# Substitutions in a minibinder against a Cu(I)-responsive transcriptional regulator

The target was a Cu(I)-responsive transcriptional regulator from Acetobacteraceae.

Target sequence: MNIGEAARRSGLSAKMIRHYEAEGLLAPQRLSNGYRDYAEADLAVLRFIRHARALAFPLEDVRRLLALWRDRHRASADVRRIALDHVAALEAKAEAMQAMARSLRHLAAHCHGDGRPDCPILDELEKLP

Starting binder sequence: MSKREVKRKFIRTLMDFIKAARRWRRKVREGADPAEVAEAKFAAFDALDVNHKYYQMDKALNQ

The predicted pose of the binder on its target:
Amino acid sequence: MNIGEAARRSGLSAKMIRHYEAEGLLAPQRLSNGYRDYAEADLAVLRFIRHARALAFPLEDVRRLLALWRDRHRASADVRRIALDHVAALEAKAEAMQAMARSLRHLAAHCHGDGRPDCPILDELEKLP
Amino acid sequence: MSKREVKRKFIRTLMDFIKAARRWRRKVREGADPAEVAEAKFAAFDALDVNHKYYQMDKALNQ
């Protein structure tokens, strides 16, 4: 199938498919005219990438998961470890975002929120280097 | 990398993440094509990862 059909069937844009090829995650065959020819196995790889990326796995971890998915002798413990490390990373990011939101909410509570020019939010941002 | 440079990168990458996240939200609100929504979503996740790296470095240098 061509890249347009691969994009439609995988739910990825053609730009994203080319990016993943450039990153070495798939290598479709080339036709004599130079166009890429995607097999059903390539589509399965693209769907695997989409699902992992939708869970916010960074591309490095997607590469590791894809290698394990292809490995018939894999230990399920290796997959479980990647998943649990990712859960911890997601939880750390959520906590960081909540901490930033709490700080901004505190500053906003001390801001008039009207036409007056004085603002603790701007004062705090101005102190940053 | 200096404390000052880490703080700058943290702020810059936070702004990049907010911009990417707003673009993603806009694509959802518009009912954009699913592949366009996915592209914006994944870009926002990547921007968050970069920002989080500098958040952790900044936090470590101030503790």

All structures were generated by a model, and all binding effects were predicted from those structures rather than measured.

## 1. K41->Q and H52->F

The variant carrying K41->Q and H52->F was predicted to have higher affinity than the starting design, and it became the current lead. Both positions lay on the binder's second helix. H52 had rested against target A92 and K93, and phenylalanine kept those contacts while also reaching A96. Q41, like the lysine before it, only grazed target A54, against which binder F45 now packed as well. A nonpolar ring plausibly suited the alanine methyl groups and the lysine's hydrocarbon stem better than histidine did, although neither substitution was tested alone.

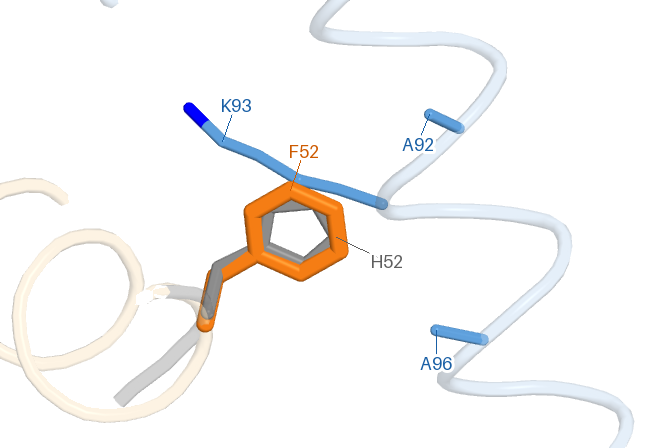
H52->F beside target A92, K93 and A96, with the old side chain in gray, the new one in orange and the target residues in blue. The close-ups each come from a single predicted structure, whose polar contacts are dashed; the discussion ignores those that don't recur across predictions.

## 2. L14->P, D49->S and K59->R

Predicted binding after L14->P, D49->S and K59->R deteriorated sharply, and no reliable complex could be modelled. In the current lead, L14 of the first helix lay against target M100, D49 of the second formed a salt bridge with target K93, and K59 had no persistent partner. Proline tends to disrupt a helix, and serine cannot replace a negative charge, so either could have contributed to the loss.

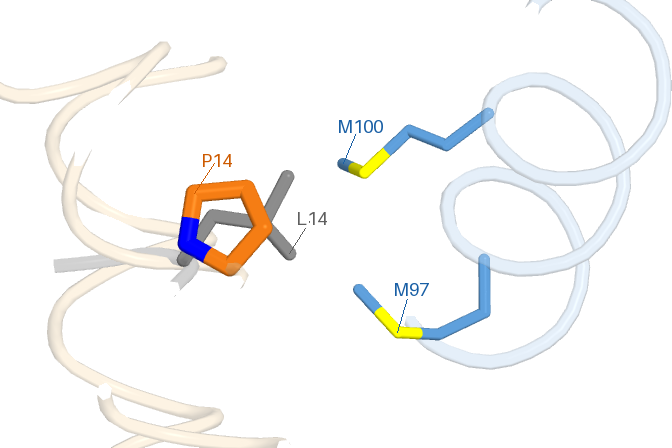
L14->P near target M97 and M100, with the variant superimposed on the earlier design's pose.

## 3. D16->N

In simulations of the complex, the D16->N variant was predicted to bind about as favorably as the current lead and was not adopted. Neither aspartate nor asparagine at this first-helix position made lasting contact with the target, which probably explains why removing the charge mattered so little.

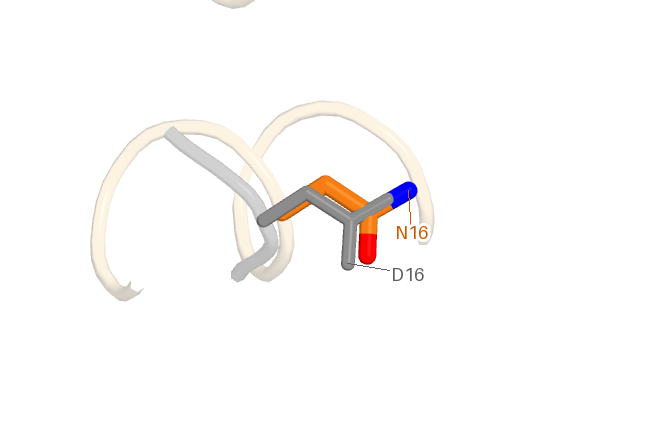
D16->N on the binder, with no target residue near enough to be drawn.

## 4. L14->F and D49->Q

The L14->F, D49->Q mutant was expected to bind far less avidly than the current lead. Binder F14 still packed against target M100, and Q49 still reached target K93, but through a hydrogen bond in place of the salt bridge. The neutral amide may have been a poor replacement for a complementary charge, or the rigid ring may have fitted less well than leucine. This round could not separate the two effects.

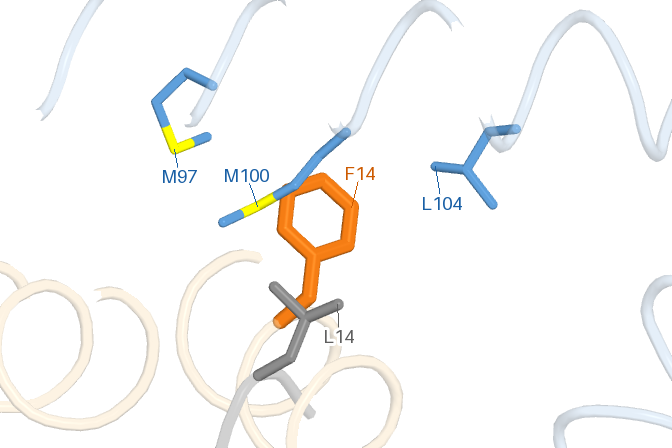
L14->F among target M97, M100 and L104.

## 5. F42->L and F52->W

Together, F42->L and F52->W were predicted to reduce affinity severely, leaving the binder's placement uncertain. F42, on the second helix, had lain among target M16, R50, R53 and A54, with a backbone hydrogen bond to R53. Leucine offered less surface to fill that site, while tryptophan may have been too bulky where F52 had met target A92, K93 and A96.

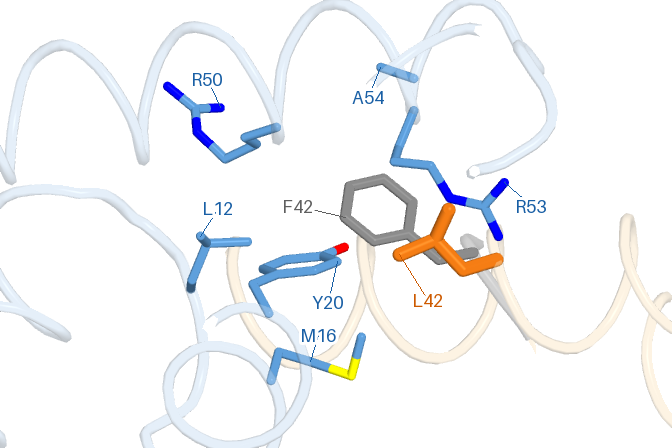
F42->L surrounded by target L12, M16, Y20, R50, R53 and A54.

## 6. F45->V

Modelled binding after F45->V deteriorated. On the binder's second helix, F45 had covered both target A54, in a helix, and A56, in the adjoining loop. Valine retained only the contact with A56. This single substitution suggested that hydrophobicity was not enough here, and that the side chain also needed the reach to engage both alanines.

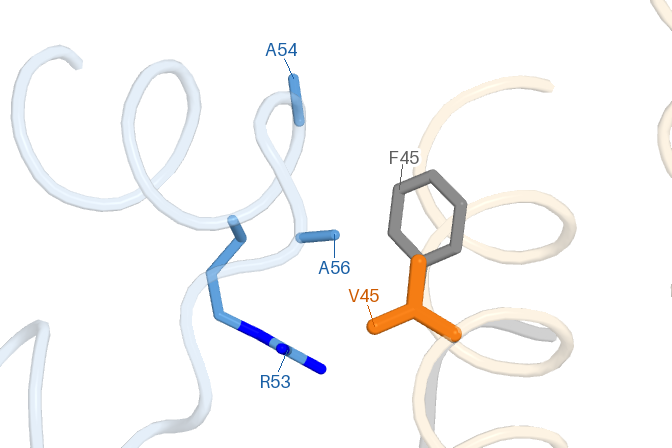
F45->V next to target R53, A54 and A56.

## 7. F42->Y, F52->E and Y55->W

In simulations, the variant with F42->Y, F52->E and Y55->W was computed to bind far less favorably than the current lead and had no dependable pose. Tyrosine brought a hydroxyl into the site around target M16 and R53, and glutamate put a charge where a ring had covered target A92, K93 and A96. Tryptophan enlarged the binder residue that had rested on target A96, M100 and P129. Any of these could have upset packing along the second helix.

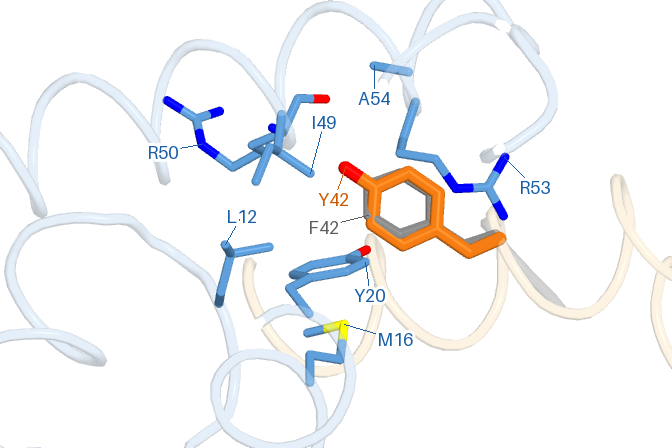
F42->Y with target L12, M16, Y20, I49, R50, R53 and A54, the variant overlaid on the earlier design's pose.

## 8. F42->A and Y55->D

The F42->A, Y55->D mutant was expected to bind much less avidly than the current lead, and the model could not place it with confidence. Alanine removed the ring that had lain among target M16, R50, R53 and A54. Aspartate offered a short, charged group to the nonpolar surface of target A96, M100 and P129. The loss of aromatic packing in two separate places was a likely cause.

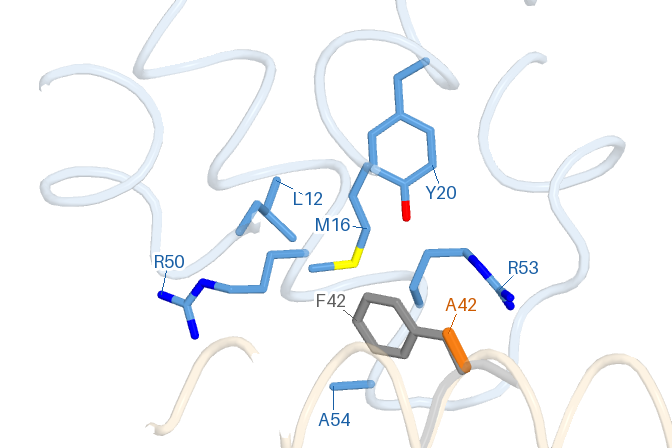
F42->A with target L12, M16, Y20, R50, R53 and A54, shown with the variant placed on the earlier design's pose.

## 9. K7->L, F10->H and F52->Q

The combination of K7->L, F10->H and F52->Q was strongly affinity-reducing in the prediction, which yielded no trustworthy arrangement of the two chains. On the first helix, K7 had hydrogen-bonded to the backbone of target E126, something a leucine side chain cannot do. F10 had packed against target M100 and P129, and both it and F52 gave way to more polar residues. These may have matched the hydrophobic surfaces poorly, but their separate effects were unknown.

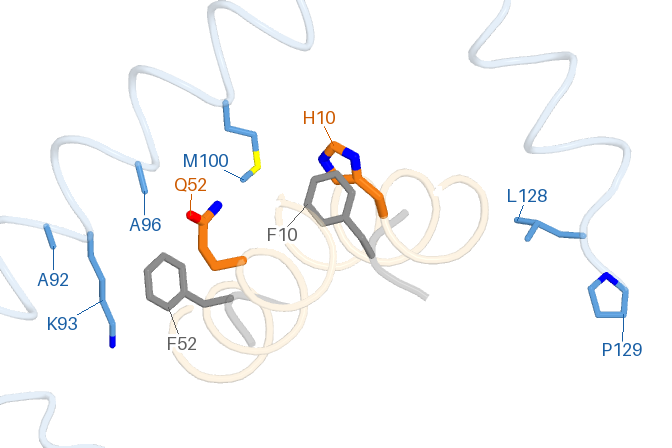
F52->Q and F10->H with target A92, K93, A96, M100, L128 and P129.

## 10. A35->R

Predicted binding after A35->R remained comparable, and the current lead was retained. A35, near the start of the second helix, had touched the target loop residues L12 and S13. Arginine kept L12, gave up S13 and extended over target A7, R8 and G11. It found no salt bridge and lay beside another arginine, which may explain why the wider contact brought no clear gain.

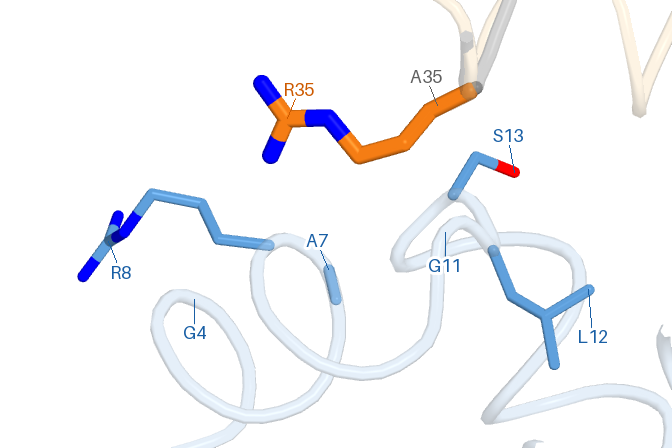
A35->R alongside target G4, A7, R8, G11, L12 and S13.

## 11. D16->N, F45->W and D58->N

In simulations, the variant with D16->N, F45->W and D58->N was predicted to bind more favorably than the current lead and replaced it, carrying all three substitutions forward. W45 kept the packing against target A56 and hydrogen-bonded to the backbone of A54, as an indole NH can and a phenyl ring cannot. Binder Q41 also gained a hydrogen bond to the A54 backbone, and F42 reached target L12.

N16 remained out of contact, while N58, late in the second helix, lost the aspartate's contact with target P129. The new hydrogen bonds offered a plausible explanation, especially as D16->N alone had been neutral, but the effects of F45->W and D58->N were not separated.

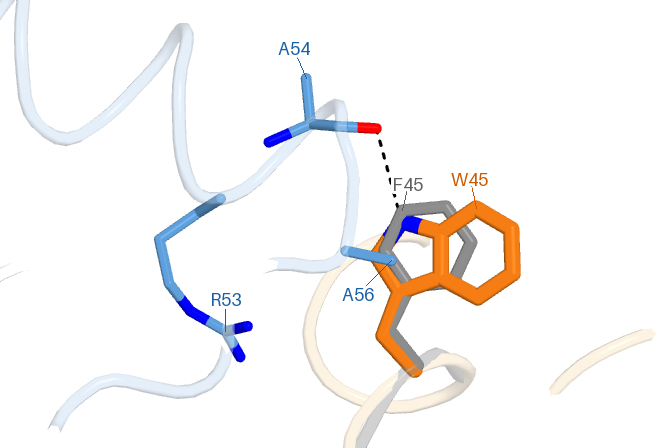
F45->W next to target R53, A54 and A56.

## 12. R4->V

The R4->V mutant was expected to bind much as the current lead did, and it was not kept. R4, near the binder's N-terminus, had only brushed target P129, and valine made no sustained contact. Such a marginal interaction apparently contributed little.

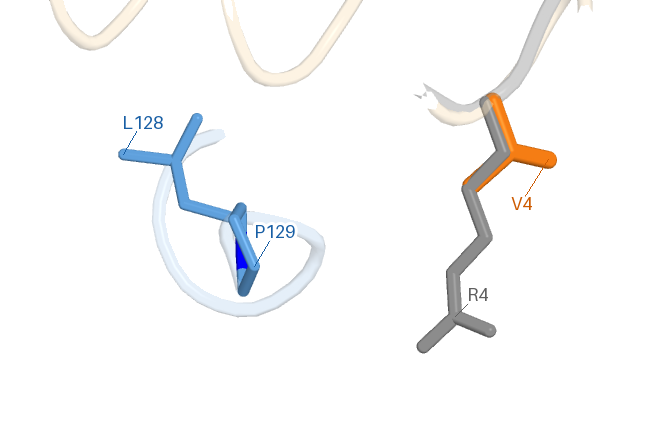
R4->V near target L128 and P129.

## 13. A35->F, W45->V and D46->F

Introducing A35->F, W45->V and D46->F was predicted to lower affinity greatly, and no well-defined complex emerged. Valine could not supply the hydrogen bond from binder W45 to target A54, and it had already fared poorly at this position in round 6. Phenylalanine at 46 removed the charge that had paired with target R53. The new ring at 35 added bulk near target L12 and S13, although the tolerance of arginine there argued against size alone as a problem.

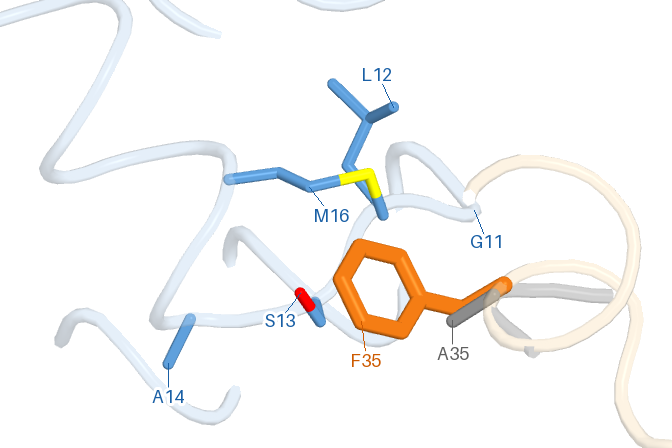
A35->F with target G11, L12, S13, A14 and M16, the variant superimposed on the earlier design's pose.

## 14. Q41->M, F42->N and F52->A

Computed binding after Q41->M, F42->N and F52->A deteriorated drastically, with the binder's position left unresolved. Methionine lacked the amide with which Q41 could hydrogen-bond to target A54. Asparagine and alanine replaced the rings that had occupied the target's M16 site and covered its A92 and A96 surface. Support was probably lost in several places at once.

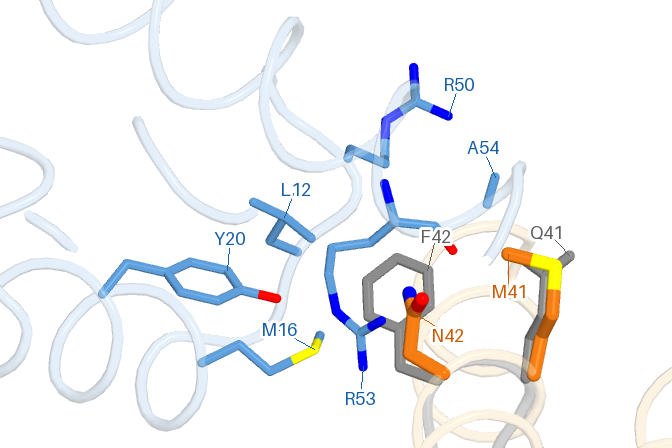
F42->N and Q41->M with target L12, M16, Y20, R50, R53 and A54, the variant overlaid on the earlier design's pose.

## 15. F10->L

In simulations, the F10->L variant was computed to bind more favorably than the current lead and took its place. Binder F10 had packed against target M100, whereas leucine only skimmed it, so the contacts did not explain the gain. A smaller side chain that was still nonpolar may have let the first helix settle more comfortably.

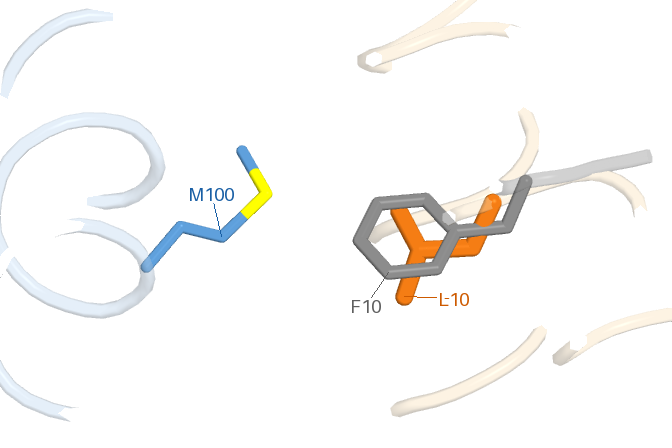
F10->L beside target M100.

## 16. F42->Y

The F42->Y mutant was expected to bind less avidly than the current lead. Tyrosine still packed against target M16 and R53 and made a hydrogen bond to the backbone of R50. However, it lost the packing with L12, R50 and A54, along with the backbone hydrogen bond to R53. The added hydroxyl seemed to shift the ring out of a close fit, at a cost that the new bond did not repay.

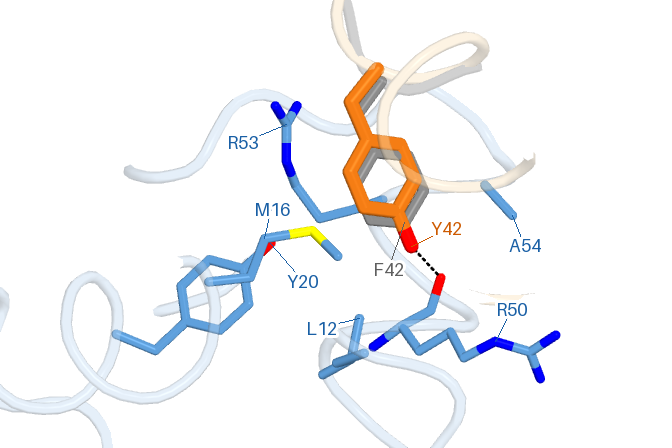
F42->Y surrounded by target L12, M16, Y20, R50, R53 and A54.

## 17. K7->G, E39->R and D49->H

The variant with K7->G, E39->R and D49->H was predicted to have far lower affinity than the current lead. Binder K7 had by then formed a salt bridge with target E124, despite lying near the like-charged K127, whereas glycine merely grazed L128 and P129. R39 packed on target M16 as glutamate had. H49 touched target K93 and A56 and hydrogen-bonded to the A56 backbone, but the salt bridge with K93 was gone.

Elsewhere, binder R4 gained packing on target P129, and F42 lost its backbone hydrogen bond to R53. The new contacts apparently failed to offset the lost charge pairs, and glycine may also have loosened the first helix.

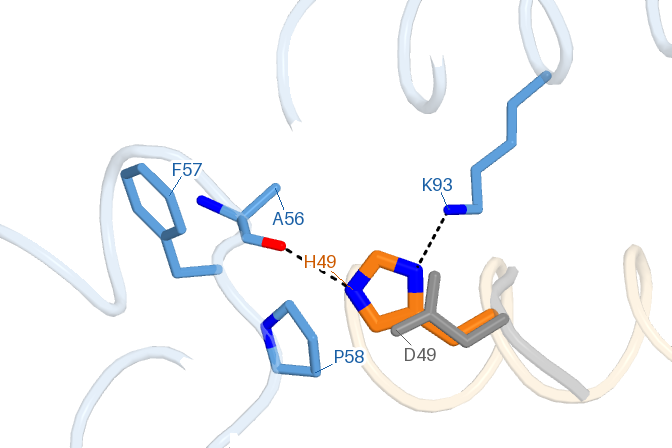
D49->H among target A56, F57, P58 and K93.

## The resulting design

The best design overall was the lead from round 15, which carried F10->L, D16->N, K41->Q, F45->W, H52->F and D58->N. It was predicted to bind far better than the starting design, through a confidently modelled interface.

Final binder sequence: MSKREVKRKLIRTLMNFIKAARRWRRKVREGADPAEVAEAQFAAWDALDVNFKYYQMNKALNQ

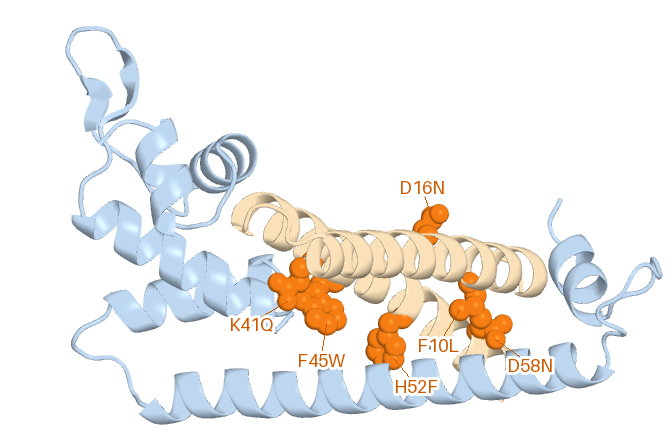
The whole final complex, with the target in pale blue, the binder in pale orange and the side chains that differ from the start as orange spheres.

## What the predictions favored

The binder's second helix carried most of the interface. The predictions favored phenylalanine at 42, packed among target L12, M16, R50, R53 and A54, where even tyrosine was inferior. Position 45 called for a large aromatic residue rather than valine, and the best design paired W45 with Q41 to hydrogen-bond to the target's A54 backbone. Farther along, binder L48, F52 and Y55 covered target A92, K93, A96, M97 and M100.

Binder D46 and D49 complemented target R53 and K93. Every variant that replaced either aspartate, or the rings at 52 and 55, in a lead carrying F52 fared much worse, although always alongside other substitutions. On the first helix, leucine was favored over phenylalanine at 10, while L14 and F17 met target M100 and M97, and K7, R8 and I11 engaged the target's C-terminal end. Binder positions 4, 16 and 35 tolerated the single substitutions tried.

Overall, the predictions favored closely fitted nonpolar side chains, supported by charge pairs and hydrogen bonds to the target's backbone. They argued against shrinking the central aromatic residues or putting charges in their place, giving up the salt bridges, and introducing proline or glycine into a contacting helix.